A protein binder facing the lipid A 3-O-deacylase PagL of Cereibacter changlensis has a problem of shape to solve. The site is a run of strands bearing mostly leucine, isoleucine, valine and other nonpolar residues, with few side chains that could form a hydrogen bond or salt bridge. The binder has to cover that greasy surface closely without crowding it. All structures and binding outcomes here are predictions from modeled complexes, not measurements.

Target sequence: MSYFRSIFLGAVFCASPSWSEPDRLSLLIGSAHIDASRDYQQINPGVFATWEDRAGGLDYSLGIYRNSYDGVSVAGTAALPLFEVASAEVSLLAGAALYPGEGRRFRFHIGDVAAFVGLQIRRDPVFLQVIPGGGSDPAAIISFGITLPIGR

Starting minibinder, 64 residues: GPLSPPQRVAVDVLRMTIRVLRAELAAQRAAGVSDDDDDYPFSPSELAEMIAFLEEVLRVAEQQ

Predicted structure:
């Protein structure tokens, strides 16, 4: 039980001078599952905190949300901003999420922890995250919500 | 100029996403789905707008 807390605190302390105050709060609202053969929960309320421009120039996020299997997930992501198009920031997104009891549904997983790569598109106050499925069901997941800078 | 490795991955993800969305749009059009249909998470018009935006991102990325 305490090992997970210790690992999390260790990661935070490794970057603590730059990481103590999040720069952004995001509210996940829902998702779309493109070309899906089953019904997924598409109303996915959640909250994420983001620390922008931290280690390696990446934006790191941590959050909790109702997942597509109607359970509760915790996720961590890193985003690398790469392009700006029509006032939208486009980033390469990578991350991992805990899907209790559902990890085997993901192509890339260890136990109930799934890993993913995709894109994040942000034009305040809205964001989208796109995770294409590499030929599995669904073909892609598009998550969306509201995002706001904080503390500045 | 040449794309960096993370930019190349992003271009690959862009191309895959565009392919998936185009296939969905084509399937909806073949089925006669209208913009008023609530059974689809994105309407044909919304899919078309998303595809156009992603194609513009791809164009910008490939002009680096």
């Amino acid at each position: 039980m305490s090992y997970f807390r210790s690992i999390f605190l260790g990661a935070v302390f490794c970057a603590s001078p730059s990481w103590s105050e999040p720069d952004r709060l995001s509210l996940l609202i829902g998702s779309a599952h493109i070309d899906a053969s089953r019904d997924y929960q598409q109303i996915n309320p959640g909250v994420f905190a983001t620390w922008e421009d931290r280690a390696g120039g990446l934006d790191y996020s941590l959050g909790i949300y109702r997942n597509s299997y109607d359970g509760v997930s915790v996720a961590g992501t890193a985003a690398l901003p790469l392009f700006e198009v029509a006032s939208a920031e486009v980033s390469l997104l990578a991350g991992a999420a805990l899907y209790p009891g559902e990890g085997r549904r993901f192509r890339f997983h260890i136990g109930d922890v799934a890993a993913f790569v995709g894109l994040q598109i942000r034009r305040d106050p809205v964001f989208l995250q796109v995770i294409p499925g590499g030929g599995s069901d669904p073909a892609a997941i598009i998550s969306f919500g509201i995002t706001l800078p904080i503390g500045r | 100029g040449p794309l960096s490795p993370p930019q190349r991955v992003a271009v690959d993800v862009l191309r895959m996403t565009i392919r998936v969305l185009r296939a969905e749009l084509a399937a909806q059009r073949a089925a006669g789905v209208s913009d008023d249909d609530d059974d689809y998470p994105f309407s044909p018009s919304e899919l078309a707008e998303m595809i156009a935006f992603l194609e513009e991102v791809l164009r910008v990325a490939e002009q680096q």

The binder lays two helices and part of their connecting loop against the strands. Every edit is to the binder, and each variant is built on and compared with the parent sequence, meaning the best design so far.

Does L21V/E24F strengthen how the binder holds onto the target?

Result: No, predicted binding gets much weaker. In the parent sequence, L21 and E24 of the first helix both lie against target I34. Valine shortens one side chain while phenylalanine replaces the other with a rigid ring. Either could spoil the fit around I34, but the variant has no reliable modeled placement to show which.

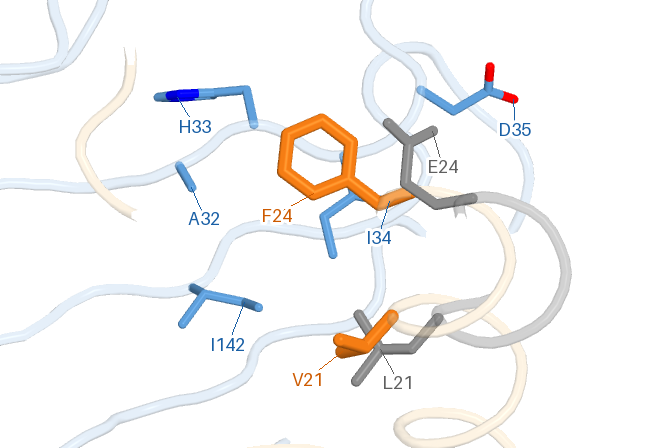
L21V/E24F near target H33, I34 and D35, with old side chains gray, new ones orange and target residues blue. Each close-up shows one of several predicted models, with close polar atoms joined by dashes; only those that persist from model to model count as bonds in the text.

Would ordering V13Y/L14N/M50S give me a better binder than I have now?

Result: No, a much worse binder is predicted, with no dependable bound structure. V13 sits against target G118, L119 and P132, L14 shares L119, and M50 grazes target I142. Tyrosine may be too large for the first spot, while asparagine and serine put polar groups beside hydrocarbon.

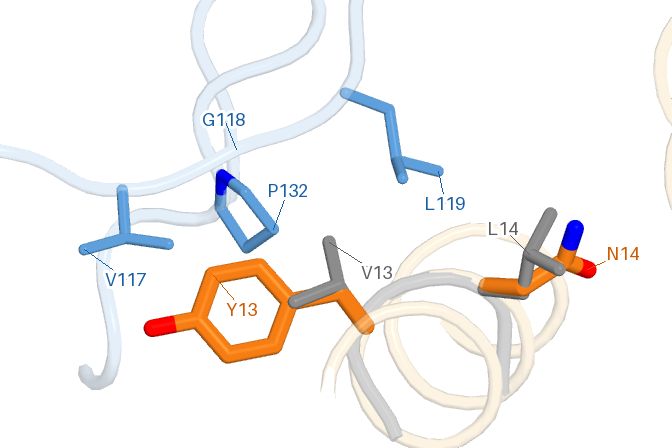
V13Y/L14N beside target G118, L119 and P132.

Is T17L harmful or helpful?

Result: Harmful, according to the prediction. T17 in the first helix rests on target V130, and leucine keeps that contact while also reaching target P132. The contacts alone do not explain the loss. Leucine branches farther from the backbone than threonine does, so its shape may suit this spot less well.

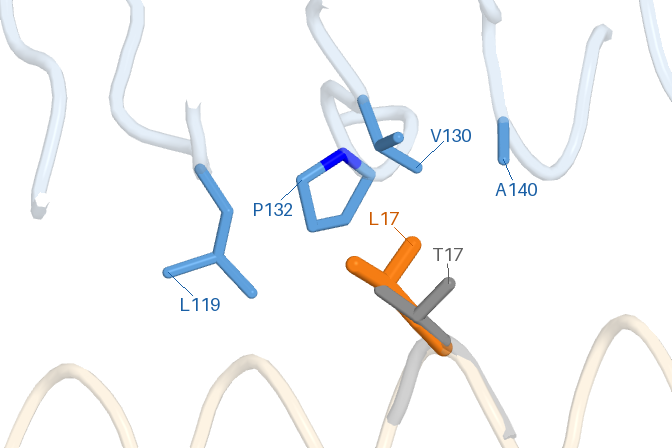
T17L with target L119, V130 and P132.

Could you tell me whether V13M/L21I/L54R improves the affinity of this binder for the target?

Result: No, predicted affinity drops sharply, and the complex becomes uncertain. Methionine lengthens the side chain over target G118, and isoleucine reshapes the one at target I34. L54, on the second helix, only brushes target I121, but arginine there could bring a charge into nonpolar surroundings.

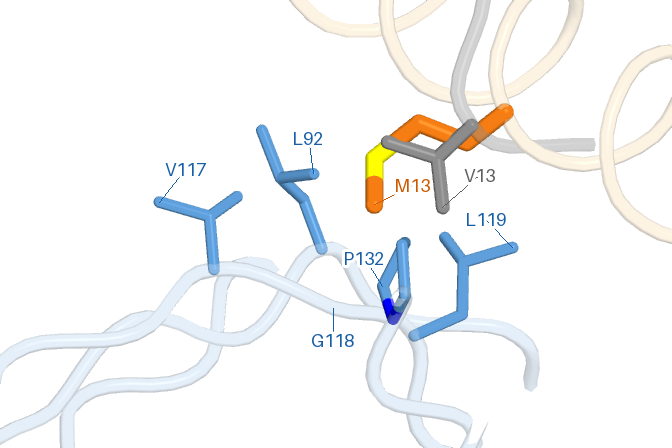
V13M alongside target G118, L119 and P132.

Is the M16L/L21P/F42Y variant a poorer binder of the target than the parent sequence?

Result: Yes, it is predicted to be far poorer, and its position on the target is unresolved. M16 ordinarily contacts target P132, and the loop residue F42 covers target A32 and I142. Proline at 21 is a natural suspect because it interrupts a helix's hydrogen bonding, though the tyrosine hydroxyl or the shorter leucine could contribute.

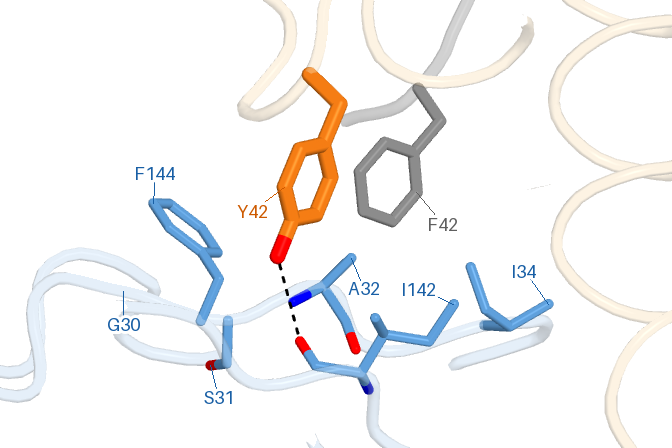
F42Y near target A32, I34 and I142.

Does Q7E/A10F/L54R tighten the binder's hold on the target?

Result: No, modeled binding gets much weaker, leaving no trustworthy complex. Q7 lies against target L82 and F83, where glutamate would find no complementary charge. A10 lightly touches target L82, F83, L92 and L119, so a ring might collide with them. The arginine at 54 is a third possible cause.

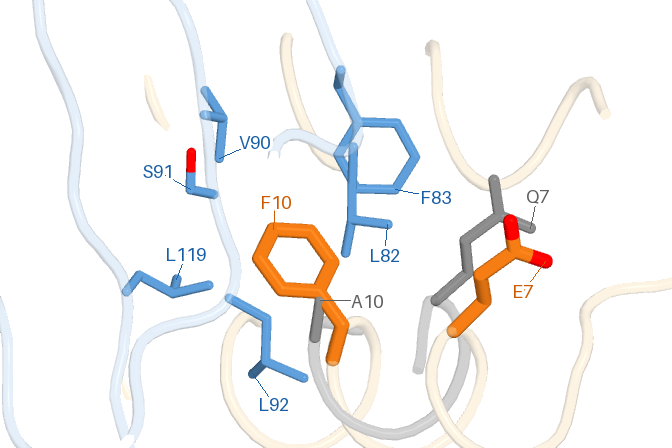
Q7E/A10F laid onto the parent sequence's pose, near target L82, F83, L92 and L119.

Would M16L/T17Y/V57I be a better binder to order?

Result: No, it is expected to be much worse, and it finds no convincing placement. M16 and T17 meet target P132 and V130, while V57 in the second helix meets target V85 and V90. Tyrosine adds by far the most bulk and might prop the first helix away from the strands, although it is not tested alone.

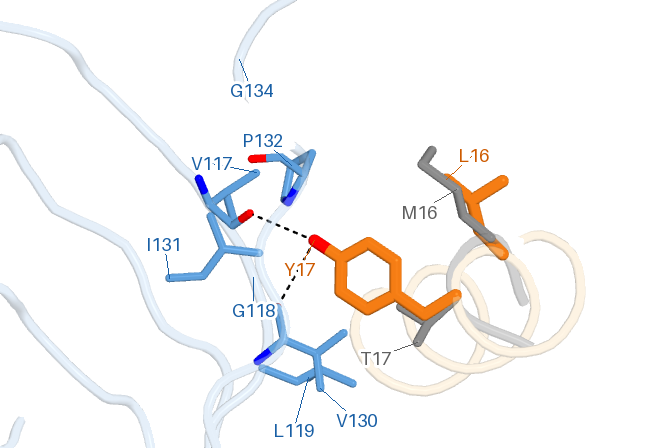
M16L/T17Y beside target V130, I131 and P132.

Is V13I/T17I harmful or helpful?

Result: Helpful, the prediction says, and this becomes the parent sequence. I13 keeps valine's contacts with target G118, L119 and P132, and I17 extends from target V130 to P132. Elsewhere, F42 gains target F144 and M50 settles onto target I142.

Both edits add a little hydrocarbon while preserving the branch next to the backbone. Leucine at 17 reaches the same target residues yet fares worse, which suggests that shape matters, though the edit at 13 could account for the gain.

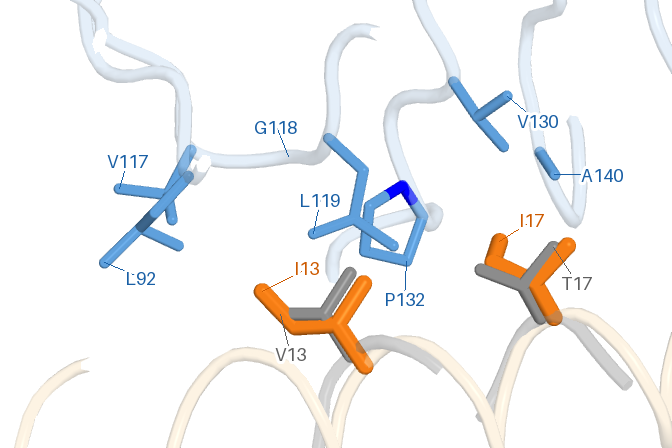
V13I/T17I against target G118, L119, V130 and P132.

Can you tell me whether V20F/D39E improves affinity for the target?

Result: No, computed affinity falls steeply, and no reliable complex emerges. V20 fits against target I34 and A139, where a phenyl ring may lack room. D39 is a loop residue without a lasting target contact, and glutamate preserves its charge, so the ring seems the likelier cause.

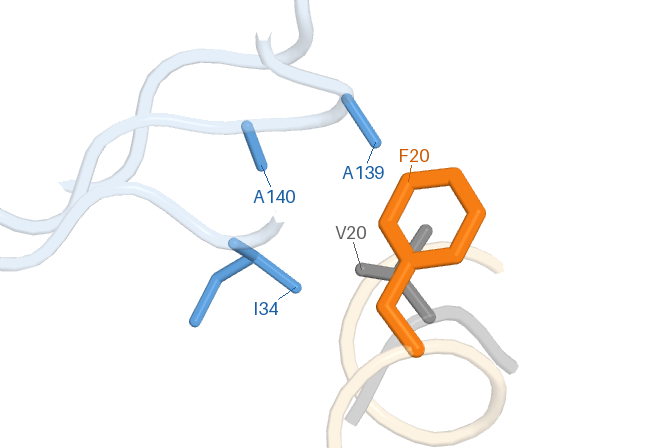
V20F near target I34, A139 and A140.

Is the I13R/E24D/L54A variant a poorer binder than the parent sequence?

Result: Yes, far poorer by prediction, with its placement left in doubt. Arginine brings a long, charged side chain to the nonpolar patch of target G118, L119 and P132. Aspartate shortens the stem that E24 lays on target I34, and alanine gives up most of the side chain near target I121.

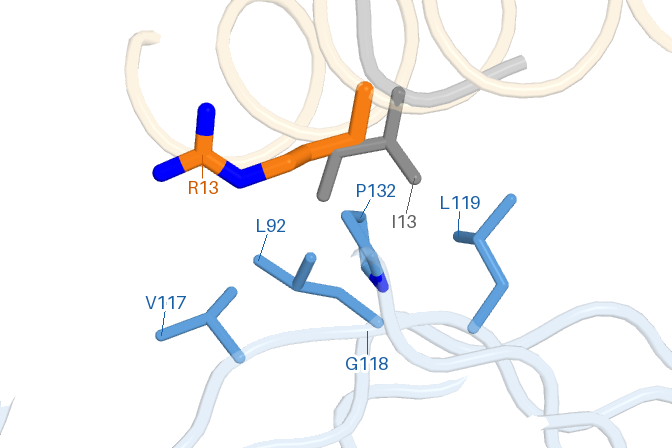
I13R by target G118, L119 and P132.

Does I13T/A61G strengthen the binder's grip on the target?

Result: No, predicted binding is much weaker. T13 still meets target G118, L119 and P132, but presumably pays for burying a hydroxyl there. Glycine at 61 retains only a faint touch of target F83 and may loosen the second helix. Binder V57, V60 and Q64 move onto F83, while Q7 loses both it and target L82.

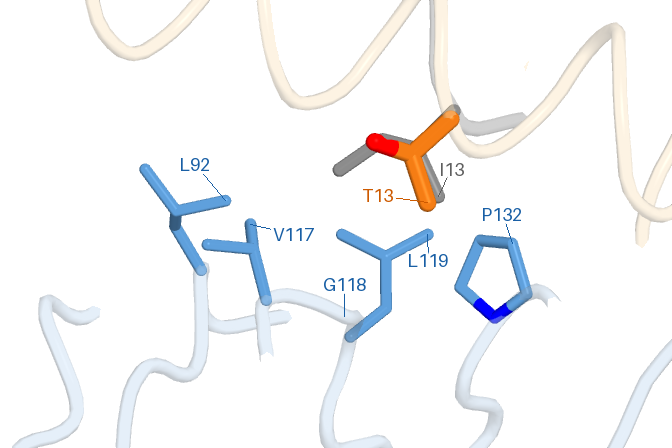
I13T with target G118, L119 and P132.

Would ordering Q7S give me a better binder?

Result: Yes, a better binder is predicted, and the edit is carried forward. Glutamine lies on target L82 and F83, whereas serine makes no persistent contact. V57 and V60 now reach F83, and F42 trades target F144 for I34, while F53 loses target A88.

Withdrawing a polar amide from a greasy patch may be the benefit. The new F83 contacts are not a sufficient explanation, since I13T/A61G makes them too.

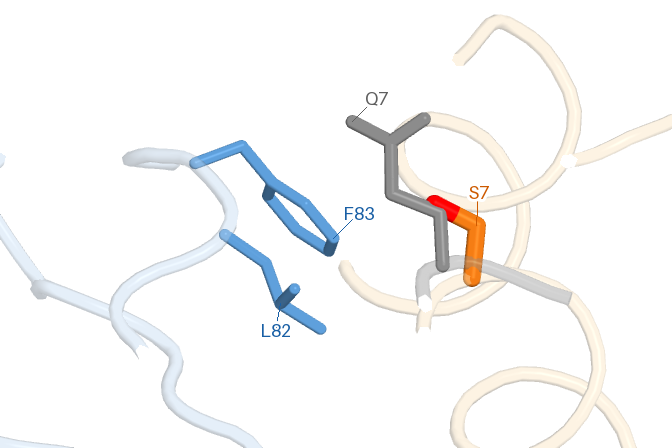
Q7S beside target L82 and F83.

Is G1S/D39G/F42L harmful or helpful?

Result: Helpful in the model, so all three edits join the parent sequence. L42 keeps target A32 and I34 but lets go of I142, and M50 gains target L128. Positions 1 and 39 have no sustained target contact before or after. A smaller side chain at 42 or a more flexible loop might let the binder settle better, but these effects cannot be separated.

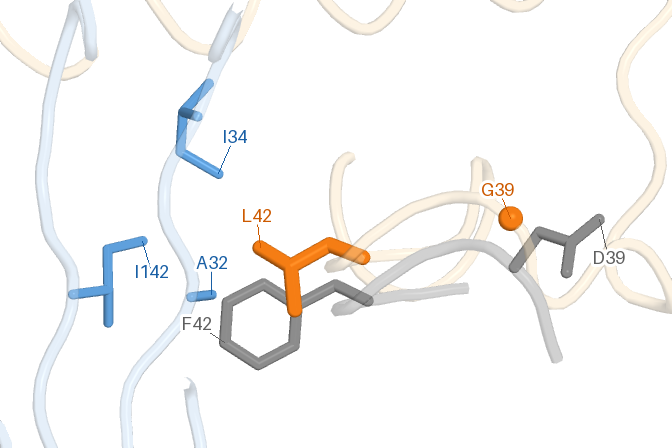
D39G/F42L with target A32, I34 and I142.

I'd like to know whether A10M/M16L improves this binder's affinity.

Result: No, expected affinity drops a long way, and the bound arrangement is unclear. A10 just reaches target L82 and L119, and methionine, like phenylalanine earlier, may overfill that space. M16L alters the contact with target P132. Every variant carrying it fares badly, but it always comes with other plausible culprits.

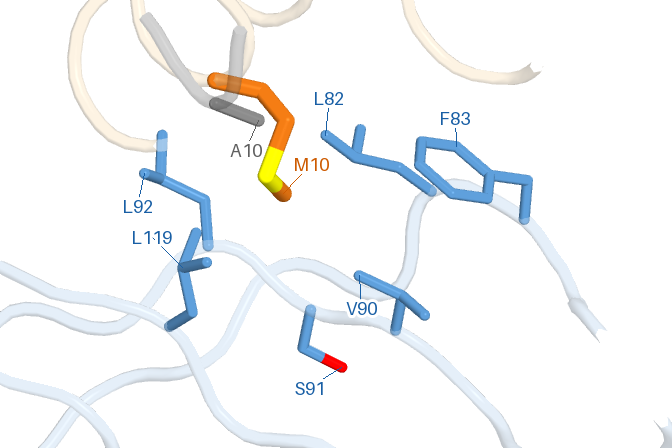
A10M among target L82, F83, L92 and L119.

Is the I13V/L42Y/F53V variant a poorer binder than the parent sequence?

Result: Yes, it is predicted to be much poorer and lacks a credible bound structure. Valine at 13, over target G118, is compatible with the starting complex, so the other edits look more suspect. Tyrosine brings bulk and a hydroxyl to target A32 and I34, and F53V removes the ring that covers target I121.

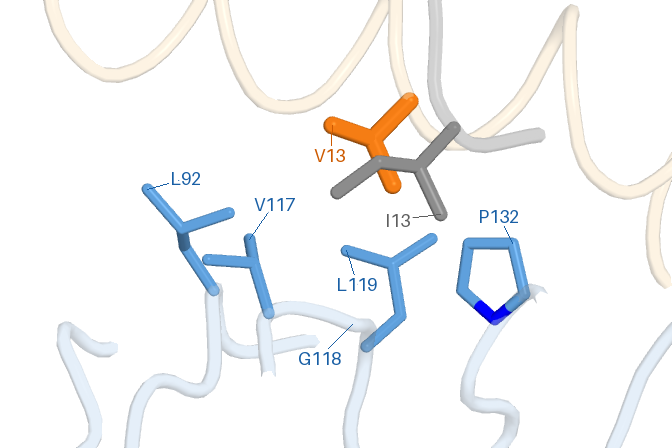
I13V next to target G118, L119 and P132.

Does S7V/I18L/V20A strengthen how the binder holds onto the target?

Result: Yes, it strengthens predicted binding, and the variant becomes the parent sequence. V7 makes a light nonpolar contact with target L82, and position 18 stays off the interface. A20 keeps target A139 but releases I34, while A10 closes onto target L119. Alanine at 20 may let the helix sit closer, and both it and leucine favor helical structure, but no one edit can be credited.

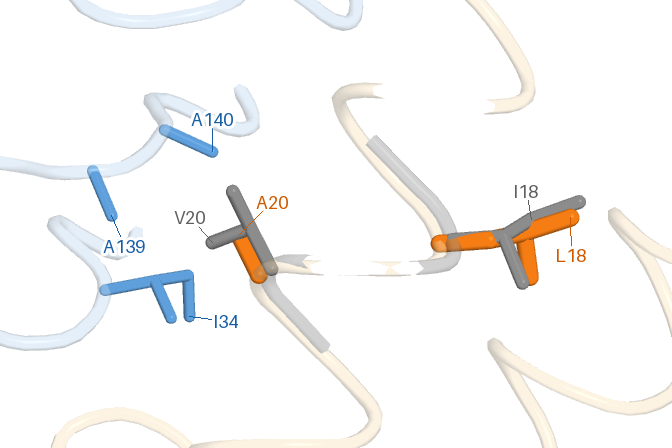
I18L/V20A with target I34, A139 and A140.

Would ordering P6N/A20S/L42F get me a better binder than the current one?

Result: No, the prediction is for a far worse one. N6 keeps proline's contact with target L80 and adds L92, but sets an amide against two leucines. S20 only skims target I34, A139 and A140, where alanine rests firmly on A139. F42 regains target I142, yet L21 loses it and A10 loses target L119. The new polar groups may be costly, as may the returning ring.

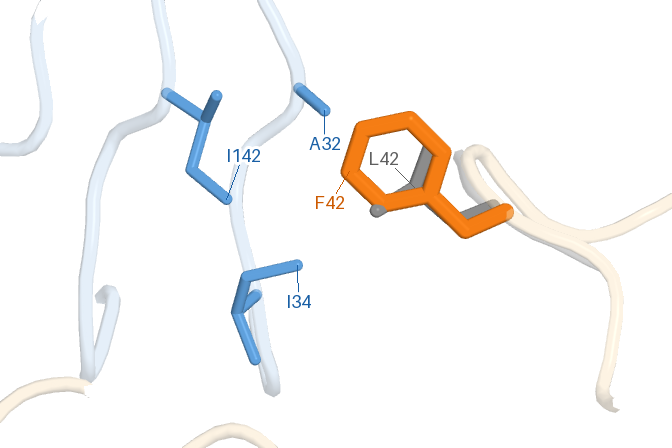
L42F near target A32, I34 and I142.

Is I13F/G39D/L42F harmful or helpful?

Result: Very harmful, by prediction. F13 adds target L92 and V117 to isoleucine's contacts, F42 exchanges target I34 for I142 and F144, and D39 stays clear of the target. Binder E24 also moves away from the like charge of target D35. However, A10 loses target L119 and M50 loses target L128, suggesting that the rings make their own contacts at the expense of close packing elsewhere.

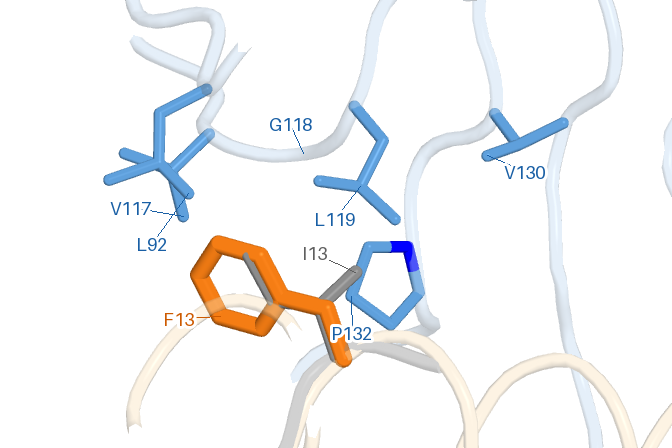
I13F against target L92, V117, G118, L119 and P132.

The best design overall is the S7V/I18L/V20A variant, which differs from the start by G1S/Q7V/V13I/T17I/I18L/V20A/D39G/F42L. It is predicted to bind far better than the starting design, and its interface is modeled with confidence.

Final sequence: SPLSPPVRVAVDILRMILRALRAELAAQRAAGVSDDDDGYPLSPSELAEMIAFLEEVLRVAEQQ

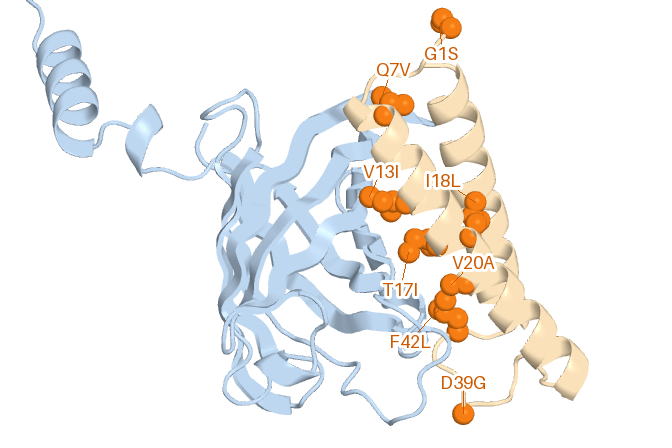
The whole final complex, with the target pale blue, the binder pale orange and side chains that differ from the start as orange spheres.

For this target, the predictions favor nonpolar side chains of closely matched size. The first helix carries the center of the interface, with isoleucine at 13 over target G118, L119 and P132, and isoleucine at 17 along target V130, I131 and P132. L14 and M16 flank them, and P6 and V9 cover target L80 and L92. The favored design has alanine at 10 and 20, facing target L119 and A139, and serine or valine at 7 in place of glutamine.

At one end of the site, binder L21, E24, P41 and L42 gather around target A32 and I34, although E24 remains near the like-charged target D35. The second helix supplies M50 for target L128 and I142, F53 for target I121, and V57, V60 and A61 for the patch around target F83 and V85.

The predictions disfavor leucine at 17 and variants that put large rings at 10, 13, 17 or 20, polar or charged groups on the nonpolar face, or proline within the first helix. Most of those warnings come from combined edits, so they apply less surely to any one residue. Across the variants, a snug fit appears to matter more than touching additional target residues.